# Design review: a minibinder against an alphaproteobacterial DUF2924 protein

The binder covers a mixed surface on its target, a DUF2924 domain-containing protein from Alphaproteobacteria. Helices present leucines and alanines among arginines and lysines, while neighbouring loops expose glycines and open backbone.

Target sequence: MAETLFHCDDALWQRFVALCRDRDETPGAVLRDLVRLEVKRNAARKAKSDEVIDERLLVRLRLLVAEALAEAESWSTLQAALRLRGLRFVASGGGLVLTDLATGKPLAKSSDVGPAYLALVRRFGAGFPGHPRPGLAAQALRPPAPPSDVRGSAGGQAR

The starting binder has 73 residues and meets this surface with two helices.

Starting sequence: SDEEEDLQAFQEFLGLVRVAIQDYEDWLRNKGPGASEEERREAFDDFLDDLDEILDYYREQMAELARERARRQ

Backbone model:
């Protein structure tokens, strides 16, 4: 286990501490989780750059997904619109991957070609049908706490 | 207010991280004792994939808030 020191703006630090307290978490636990996330993302970026990704393909995929999303009112209508364009979303990890319908080849994560998976979950009001890991979608669909829940008992209501 | 919106987005982020951790710990408890090394590696990679989804979502939410605030000014 390592100990380290860092400098942080006082106002930023106090906002961070308040957020941690609201979730009943210590700042240390939250910081450790954030460090894990950054390490994970850096490793994913390195793996992704080792896999050559055609930028022209990504631009085309983004256009096709945007067109499908403009037509979509649900997961089923999104998949139908994508199918017409030779594409399909498939569950992958905690999210979705866009695949080539004919070959099944994974092409890109949903967040690389359009909204993040959990944003789509909120848009359609449901997790992806049959997703083997429903926990994140269920959490994303929880109603947010009222703006003045426990914190509203202080004078902060005057905002 | 902008501060309340930022707080809500970060609270959602933390809640999602907690679910990902809980899911991984549930896997360790339920299937971990009999799991192969490959299965353990896959479970950890799944956990890391969950964290990646959560970060992508949080960053997207923060970007949307920034755009909304620019339109209101």
């Amino acid at each position: 286990m390592a100990e380290t020191l860092f400098h942080c703006d006082d106002a930023l630090w106090q906002r961070f501490v308040a957020l941690c307290r609201d979730r009943d978490e210590t700042p240390g636990a939250v910081l450790r989780d954030l460090v894990r996330l950054e390490v994970k993302r850096n490793a994913a970026r390195k793996a992704k750059s080792d896999e050559v990704i055609d930028e022209r393909l990504l631009v085309r995929l983004r256009l096709l997904v945007a067109e499908a999303l403009a037509e979509a009112e649900s997961w089923s209508t999104l998949q139908a619109a994508l199918r017409l364009r030779g594409l399909r979303f498939v569950a992958s990890g905690g999210g979705l991957v866009l695949t080539d319908l004919a070959t099944g080849k994974p092409l890109a994560k949903s967040s690389d070609v359009g909204p993040a998976y959990l944003a789509l979950v909120r848009r359609f009001g449901a997790g992806f049908p049959g997703h083997p890991r429903p926990g994140l979608a269920a959490q994303a669909l929880r109603p947010p706490a009222p703006p003045s829940d426990v914190r509203g008992s202080a004078g902060g209501q005057a905002r | 207010s902008d501060e309340e919106e930022d707080l809500q987005a970060f609270q959602e982020f933390l809640g999602l991280v907690r679910v990902a951790i809980q899911d991984y710990e549930d896997w360790l408890r339920n299937k971990g004792p009999g799991a192969s090394e490959e299965e353990r590696r896959e479970a950890f990679d799944d956990f890391l994939d969950d964290l990646d989804e959560i970060l992508d979502y949080y960053r997207e939410q923060m970007a949307e808030l920034a755009r909304e605030r620019a339109r209101r000014q």

All structures and binding outcomes here are predictions, with no affinity measurements behind them. Each candidate is made from the running best and compared with it. Target residues are labelled as such; all other residues, and all substitutions, belong to the binder.

## Target Arg133 and the flanking helices

Candidate 1, p.Gly15Ala/p.Asp46Glu, is predicted to be tolerated, with little net change. Ala15 rests against target Gln139, which glycine only grazes. Glu46 keeps the packing and backbone hydrogen bond with target Arg133 but loses the salt bridge. As the pose shifts, Arg18 gives up both a salt bridge to target Glu25 and an unfavorable approach to target Arg23. Gains and losses may cancel, and the starting design remains the running best.

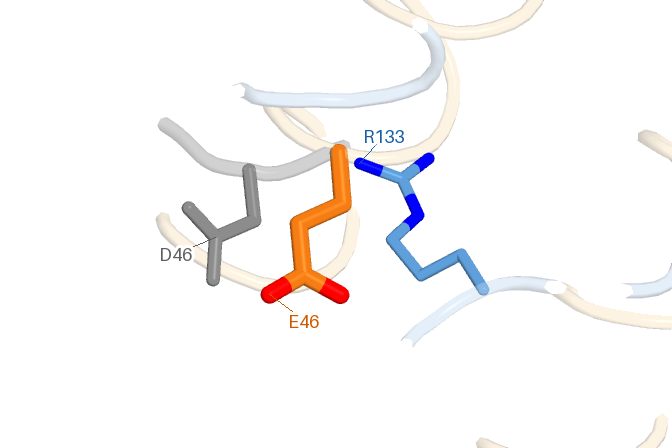
The p.Asp46Glu site beside target Arg133, with the old side chain gray, the new one orange and target residues blue. Only one of the repeated predictions is pictured each time, with dashes for its possible hydrogen bonds; a bond that most other predictions lack is treated as absent in the text.

Candidate 2, p.Gly15Ala/p.Tyr57His, is expected to reduce affinity sharply. Tyr57 lies across target Leu118, Ala119 and Arg122 and hydrogen-bonds to that arginine, whereas the smaller histidine retains only the leucine. Ala15 again meets target Gln139, as in the tolerated first candidate, so suspicion falls on position 57.

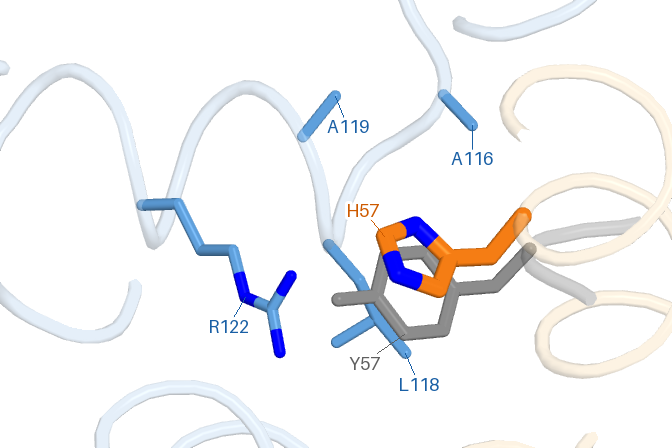
The p.Tyr57His site with target Ala116, Leu118, Ala119 and Arg122.

Candidate 3, p.Gly15Trp/p.Asp50Trp, is predicted to be severely damaging. Trp15 reaches target Arg142, and Trp50 covers target Gly135 and Leu136 but forfeits the aspartate's salt bridge to target Arg133. Leu16 also leaves target Leu118 and Leu136, and Val19 leaves target Gly135, suggesting that the bulky rings crowd out existing packing.

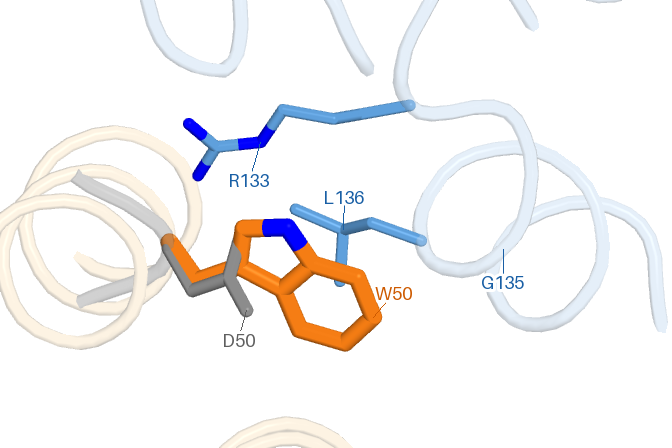
The p.Asp50Trp site with target Arg133, Gly135 and Leu136, the old binder overlaid on the new pose.

Reduced affinity is expected for candidate 4, p.Leu14Ile/p.Leu16Ile/p.Asp50Glu/p.Glu60Phe. Residue 14 moves from target Arg23 to target Phe16 and Leu34, while residue 16 exchanges target Leu118 and Leu136 for target Ala140. Glu50 loses the bridge to target Arg133 despite keeping its charge, so side-chain length may matter. Phe60 touches target Pro115 and Ala119, but its ring cannot replace the hydrogen bond to the backbone of target Ala116.

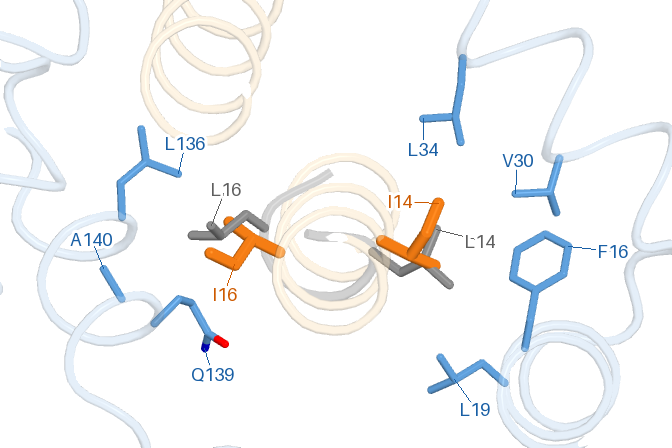
The p.Leu14Ile/p.Leu16Ile sites with target Phe16, Leu34, Leu136, Gln139 and Ala140.

For candidate 5, p.Asp50Phe/p.Asp52Ala, the expected reduction in affinity is large. Phe50 spreads over target Gly93, Gly94, Arg133 and Leu136 with no charge to offer, and Ala52 drops the salt bridges to target Arg41 and Lys109. In the shifted pose, Asp56 also loses its bridge to target Lys109, and Asp46 its backbone hydrogen bond with target Arg133. Added packing seems a poor exchange for this polar network.

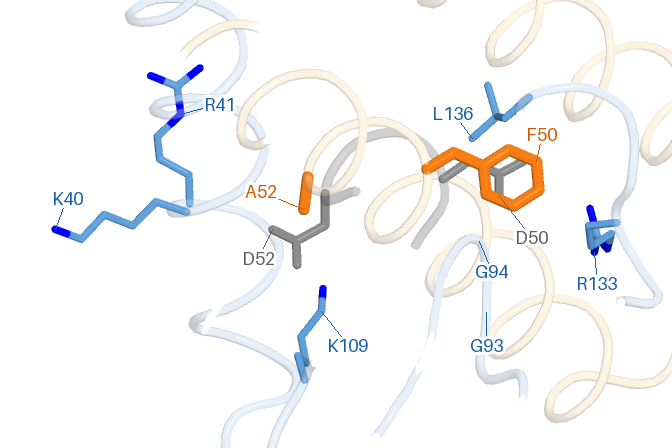
The p.Asp50Phe/p.Asp52Ala sites with target Arg41, Gly93, Gly94, Lys109, Arg133 and Leu136.

## The glycine loop and the basic side chains

Candidate 6, p.Phe10Tyr/p.Asp46Gln/p.Glu53Ser/p.Tyr57Ile, is predicted to be highly damaging. It cannot be placed reliably on the target, so its new contacts are unknown. It removes the acids that pair with target Arg133 and Lys109, takes away the Tyr57 ring, and adds a hydroxyl where Phe10 meets target Phe16 and Leu19. Any of these could contribute.

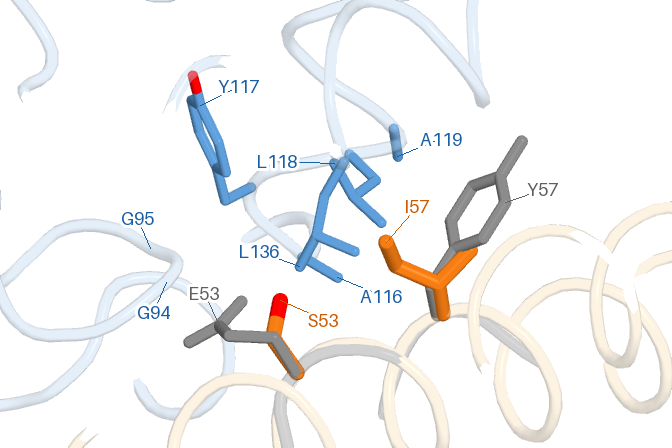
The p.Glu53Ser/p.Tyr57Ile sites overlaid on the earlier pose, near target Gly94, Gly95, Leu118 and Ala119.

Candidate 7, p.Glu12Phe/p.Arg18Thr/p.Asp50Tyr/p.Arg59Val, is expected to reduce affinity. Phe12 replaces a salt bridge to target Arg122 with packing there and on target Ala140, while Tyr50 replaces the bridge to target Arg133 with a hydrogen bond. Thr18 hydrogen-bonds to target Arg23 but cannot pair with target Glu25, and Val59 makes no lasting contact. The pose moves, bringing the first helix against target Leu12 and Arg15 at the expense of target Leu118 and Gly135. The lost ion pairs may outweigh the gains.

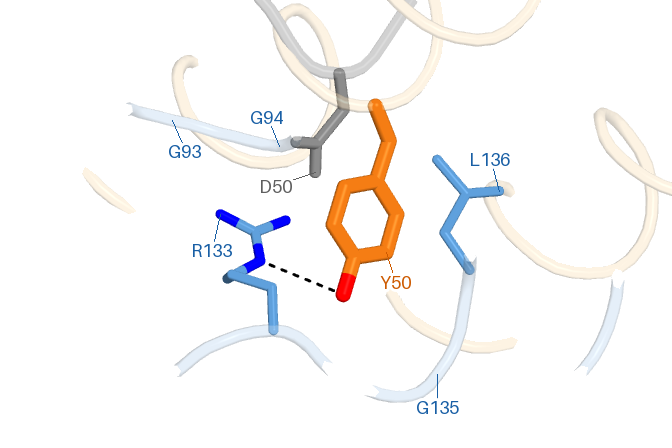
The p.Asp50Tyr site with target Gly93, Gly94, Arg133, Gly135 and Leu136.

Candidate 8, p.Gln8Glu/p.Gln11Asn/p.Leu51Phe/p.Asp52Tyr, is predicted to be tolerated, leaving the running best unchanged. In a shifted pose, residue 8 loosens from target Pro144, residue 11 stays clear, and residue 51 leaves target Leu37. Tyr52 leans on target Arg41 in place of the aspartate's salt bridges. The contacts do not explain why these losses cost so little.

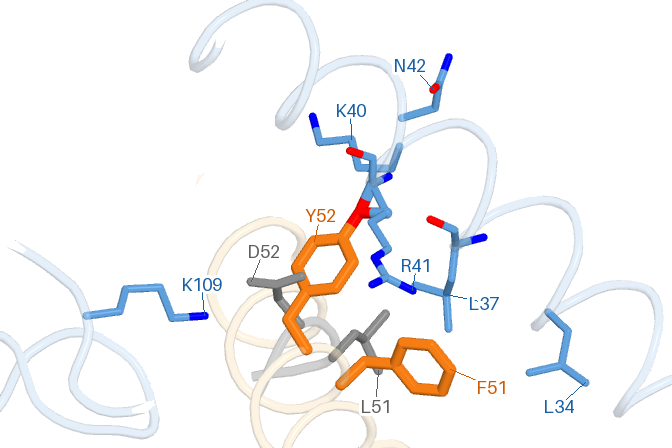
The p.Leu51Phe/p.Asp52Tyr sites with target Leu34, Leu37, Lys40, Arg41 and Lys109.

Candidate 9, p.Leu16Asn/p.Phe47Gln/p.Glu53Gln/p.Tyr57Ile, is expected to reduce affinity greatly. No dependable binding arrangement emerges. In the running best, Leu16 and Tyr57 both cover target Leu118, and Glu53 lies on target Gly94 and Gly95 while pairing with target Lys109. Disturbing these together may undo the interface. Phe47 only skims the target, so any effect there could be indirect.

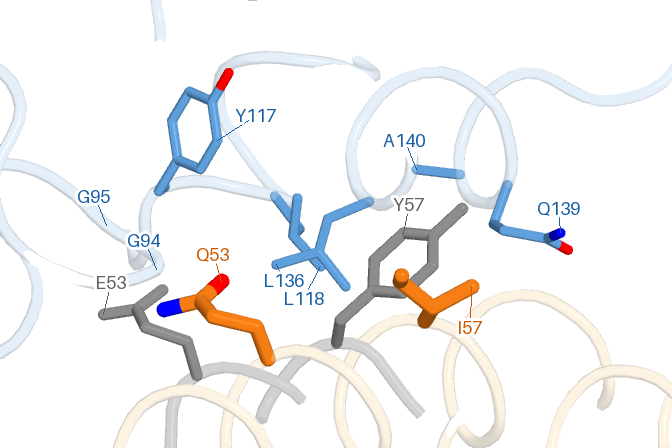
The p.Glu53Gln/p.Tyr57Ile sites with target Gly94, Gly95, Tyr117, Leu118 and Leu136.

## The binder's first helix and the acids of its second

Candidate 10, p.Leu14Phe/p.Asp46Arg, is predicted to be advantageous and becomes the running best. The contacts offer no clear reason. Phe14 has no stable partner, whereas leucine rests on target Arg23. Arg46 retains the packing and backbone hydrogen bond with target Arg133, but turns a salt bridge into a meeting of like charges. The pose shifts, and both substitutions carry forward without either earning separate credit.

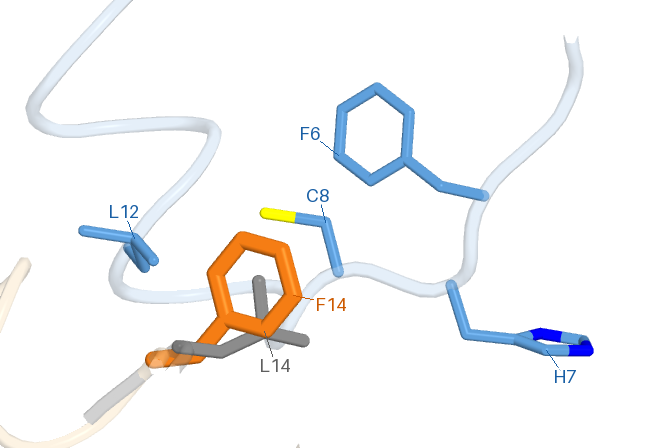
The p.Leu14Phe site with target Phe6, His7, Cys8 and Leu12, the old binder overlaid on the new pose.

Candidate 11, p.Val19Thr/p.Asp52Leu, is predicted to be damaging. Threonine, similar to valine in shape but polar, gains a hydrogen bond to target Gln139 and loses target Leu136. Asp52, which in the running best pairs with target Arg45 and Lys109, becomes a leucine lying against target Arg41. The pose moves, and either loss could be responsible.

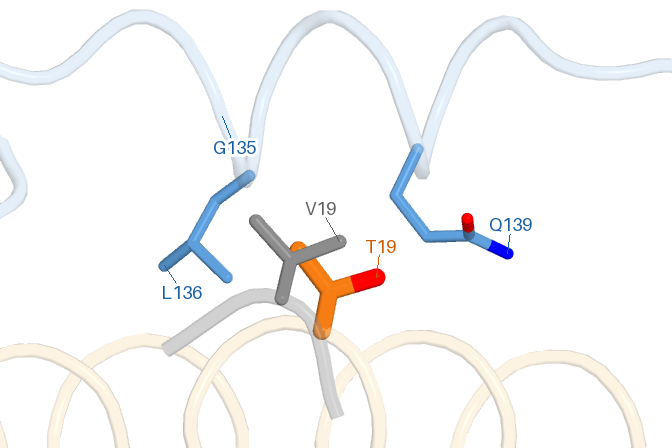
The p.Val19Thr site with target Gly135, Leu136 and Gln139.

With candidate 12, p.Gln22Met/p.Phe44Tyr/p.Asp52Glu/p.Tyr57His, a steep reduction in affinity is expected. Met22 stays off the target, Tyr44 is peripheral, and Glu52 still forms salt bridges, here to target Arg41 and Lys109. Arg59 gains a bridge to target Glu38, while Leu16 loses target Ala140. His57 again holds only target Leu118, and the echo of candidate 2 makes it the likeliest cause.

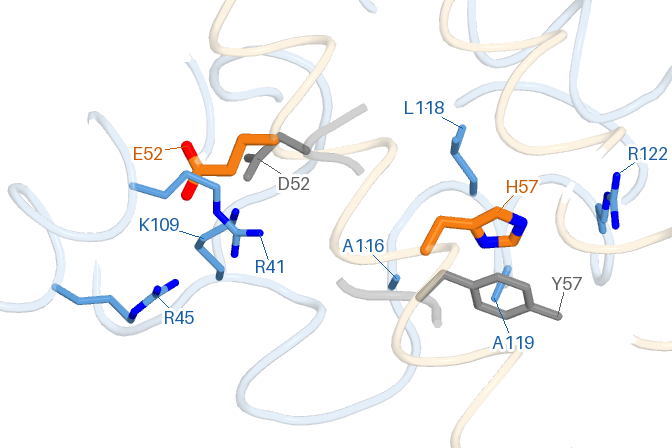
The p.Asp52Glu/p.Tyr57His sites with target Arg41, Arg45, Lys109, Leu118, Ala119 and Arg122.

Candidate 13, p.Val17Phe/p.Gln22Trp/p.Asp52Gln/p.Tyr57Val, is predicted to be severely damaging, and its placement is too uncertain to read. Val17 and Gln22 have no regular target partners to lose. Gln52 lacks the aspartate's charge, and valine is probably too short to span the surface under Tyr57.

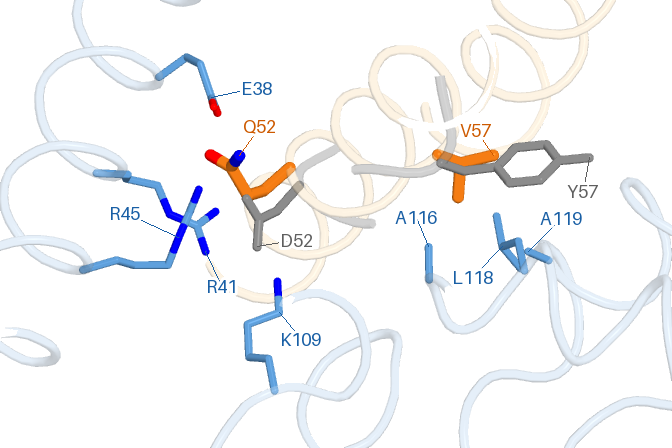
The p.Asp52Gln/p.Tyr57Val sites overlaid on the earlier pose, near target Arg41, Arg45, Lys109, Leu118 and Ala119.

Candidate 14, p.Val17Leu/p.Val19Ala, is expected to reduce affinity. Residue 17 remains out of steady contact, while Ala19 keeps target Gln139 but falls short of target Gly135 and Leu136. New contacts from Leu48 to target Leu37 and from Arg59 to target Glu38 do not compensate. Together with candidate 11, this suggests that position 19 needs valine's nonpolar bulk.

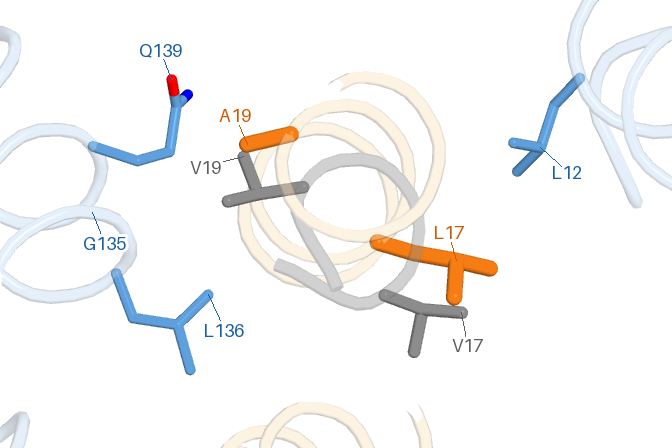
The p.Val17Leu/p.Val19Ala sites with target Leu12, Gly135, Leu136 and Gln139.

For candidate 15, p.Glu12Asp/p.Val17Phe/p.Asp49Ile/p.Asp52Asn, the predicted effect is strongly damaging. Residue 12 stays marginal, and in the altered pose Phe17 finds target Leu12 and Phe16 while Arg59 pairs with target Glu38. However, Ile49 slips off target Gly93, and neutral Asn52 loses the bridges to target Arg45 and Lys109. Removing both acids near a basic surface may be the main cost.

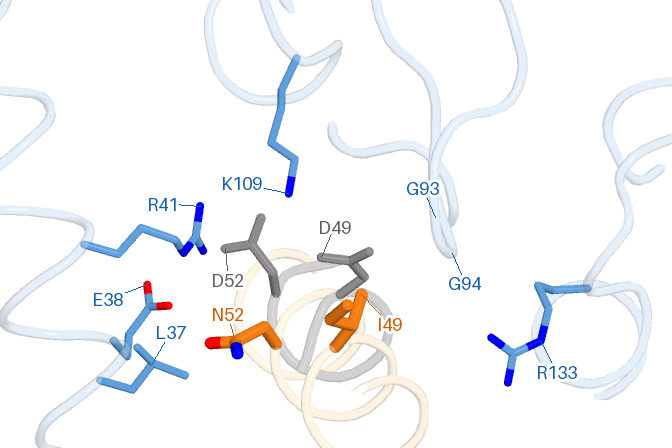
The p.Asp49Ile/p.Asp52Asn sites with target Leu37, Glu38, Arg41, Gly93, Gly94 and Lys109.

## The target's Pro115 loop and the adjoining helix

Candidate 16, p.Gln11Glu/p.Arg41Gln/p.Glu60Gln/p.Arg69Gln, is expected to enhance affinity, and all four substitutions pass into the running best. In a shifted pose, Gln60 keeps the packing on target Pro115 and Ala116 and extends its hydrogen bonding from the backbone of target Ala116 to that of target Ser111 and Gly114. An amide both donates and accepts hydrogen bonds, which suits an exposed loop. Glu11 only brushes target Arg23, and binder positions 41 and 69 have no steady partners, though these three changes make the binder more negative opposite a basic surface. Either effect could help, and neither is isolated.

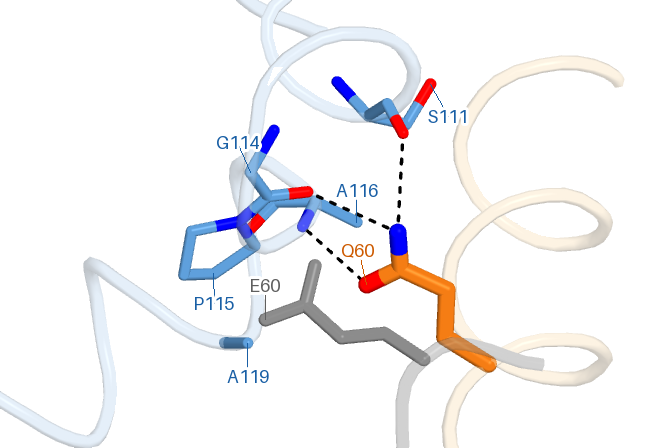
The p.Glu60Gln site with target Ser111, Gly114, Pro115, Ala116 and Ala119.

Candidate 17, p.Asp49Ile/p.Tyr57Trp, is predicted to be very damaging. Ile49 still touches target Gly93, and Trp57 keeps target Leu118 and Ala119 but loses target Arg122. The larger ring may fit poorly, although Ile49 also appears in candidate 15 and could share the blame.

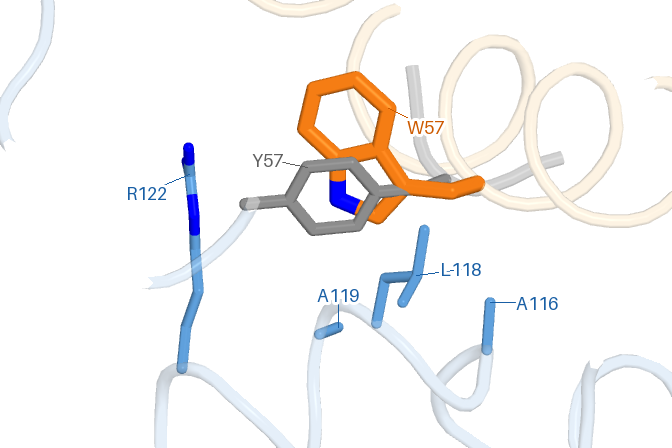
The p.Tyr57Trp site with target Ala116, Leu118, Ala119 and Arg122.

Candidate 18, p.Glu11Gln/p.Phe14Leu/p.Glu53Ala/p.Tyr57Met, is expected to reduce affinity. Residue 11 remains peripheral, and Leu14 hardly reaches target Arg23, against which Phe14 now sits in the running best. Ala53 loses target Gly95 and a hydrogen bond to the backbone of target Tyr117. Flexible Met57 preserves the tyrosine's packing partners, perhaps explaining why the setback is milder than in the other candidates that replace Tyr57.

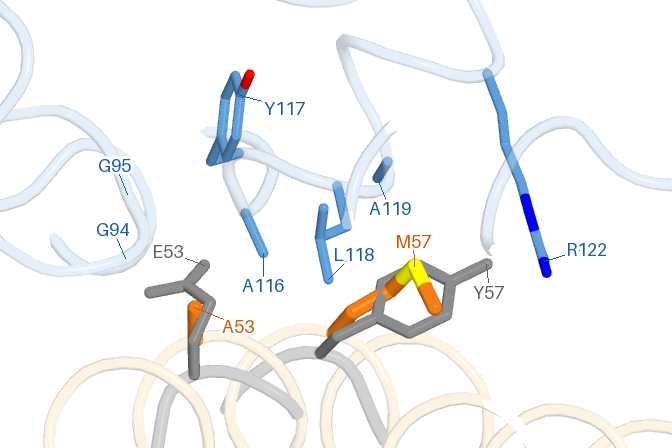
The p.Glu53Ala/p.Tyr57Met sites with target Gly94, Gly95, Tyr117, Leu118, Ala119 and Arg122.

## The interface as a whole

Candidate 16 is the best design overall, with a confidently modelled interface and a predicted advantage over the start. It carries p.Gln11Glu/p.Leu14Phe/p.Arg41Gln/p.Asp46Arg/p.Glu60Gln/p.Arg69Gln.

Final sequence: SDEEEDLQAFEEFFGLVRVAIQDYEDWLRNKGPGASEEERQEAFDRFLDDLDEILDYYRQQMAELAREQARRQ

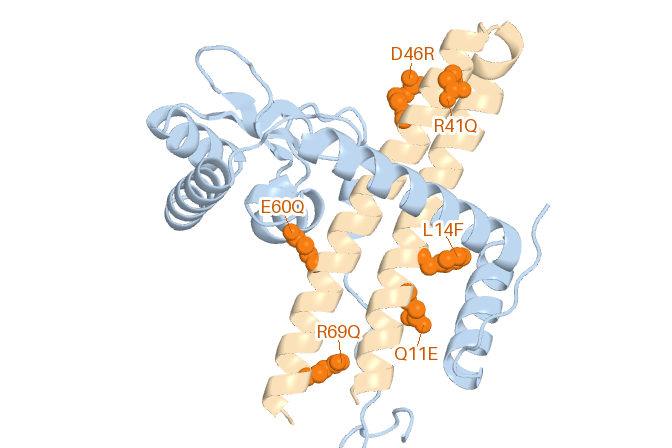
The final complex, with the target pale blue, the binder pale orange and side chains that differ from the start as orange spheres.

Every candidate combines substitutions, so preferences at single positions are inferences. The predictions favor nonpolar Leu16 and Val19 against the target helix running through Gly135 to Ala140, and Tyr57 across target Leu118, Ala119 and Arg122. Phe10, Phe13, Ile54 and Leu55 supply further hydrophobic packing.

Around these, they favor short, acidic Asp50 for target Arg133, Asp49 and Glu53 along the glycine loop, and Asp52 and Asp56 for target Lys109, although one tolerated candidate has tyrosine at 52. Glutamine at 60 appears to suit the backbone around target Pro115, and position 46 need not be acidic. They argue against replacing Tyr57, even with another aromatic residue, enlarging Asp50, making Val19 smaller or polar, and putting isoleucine at 49.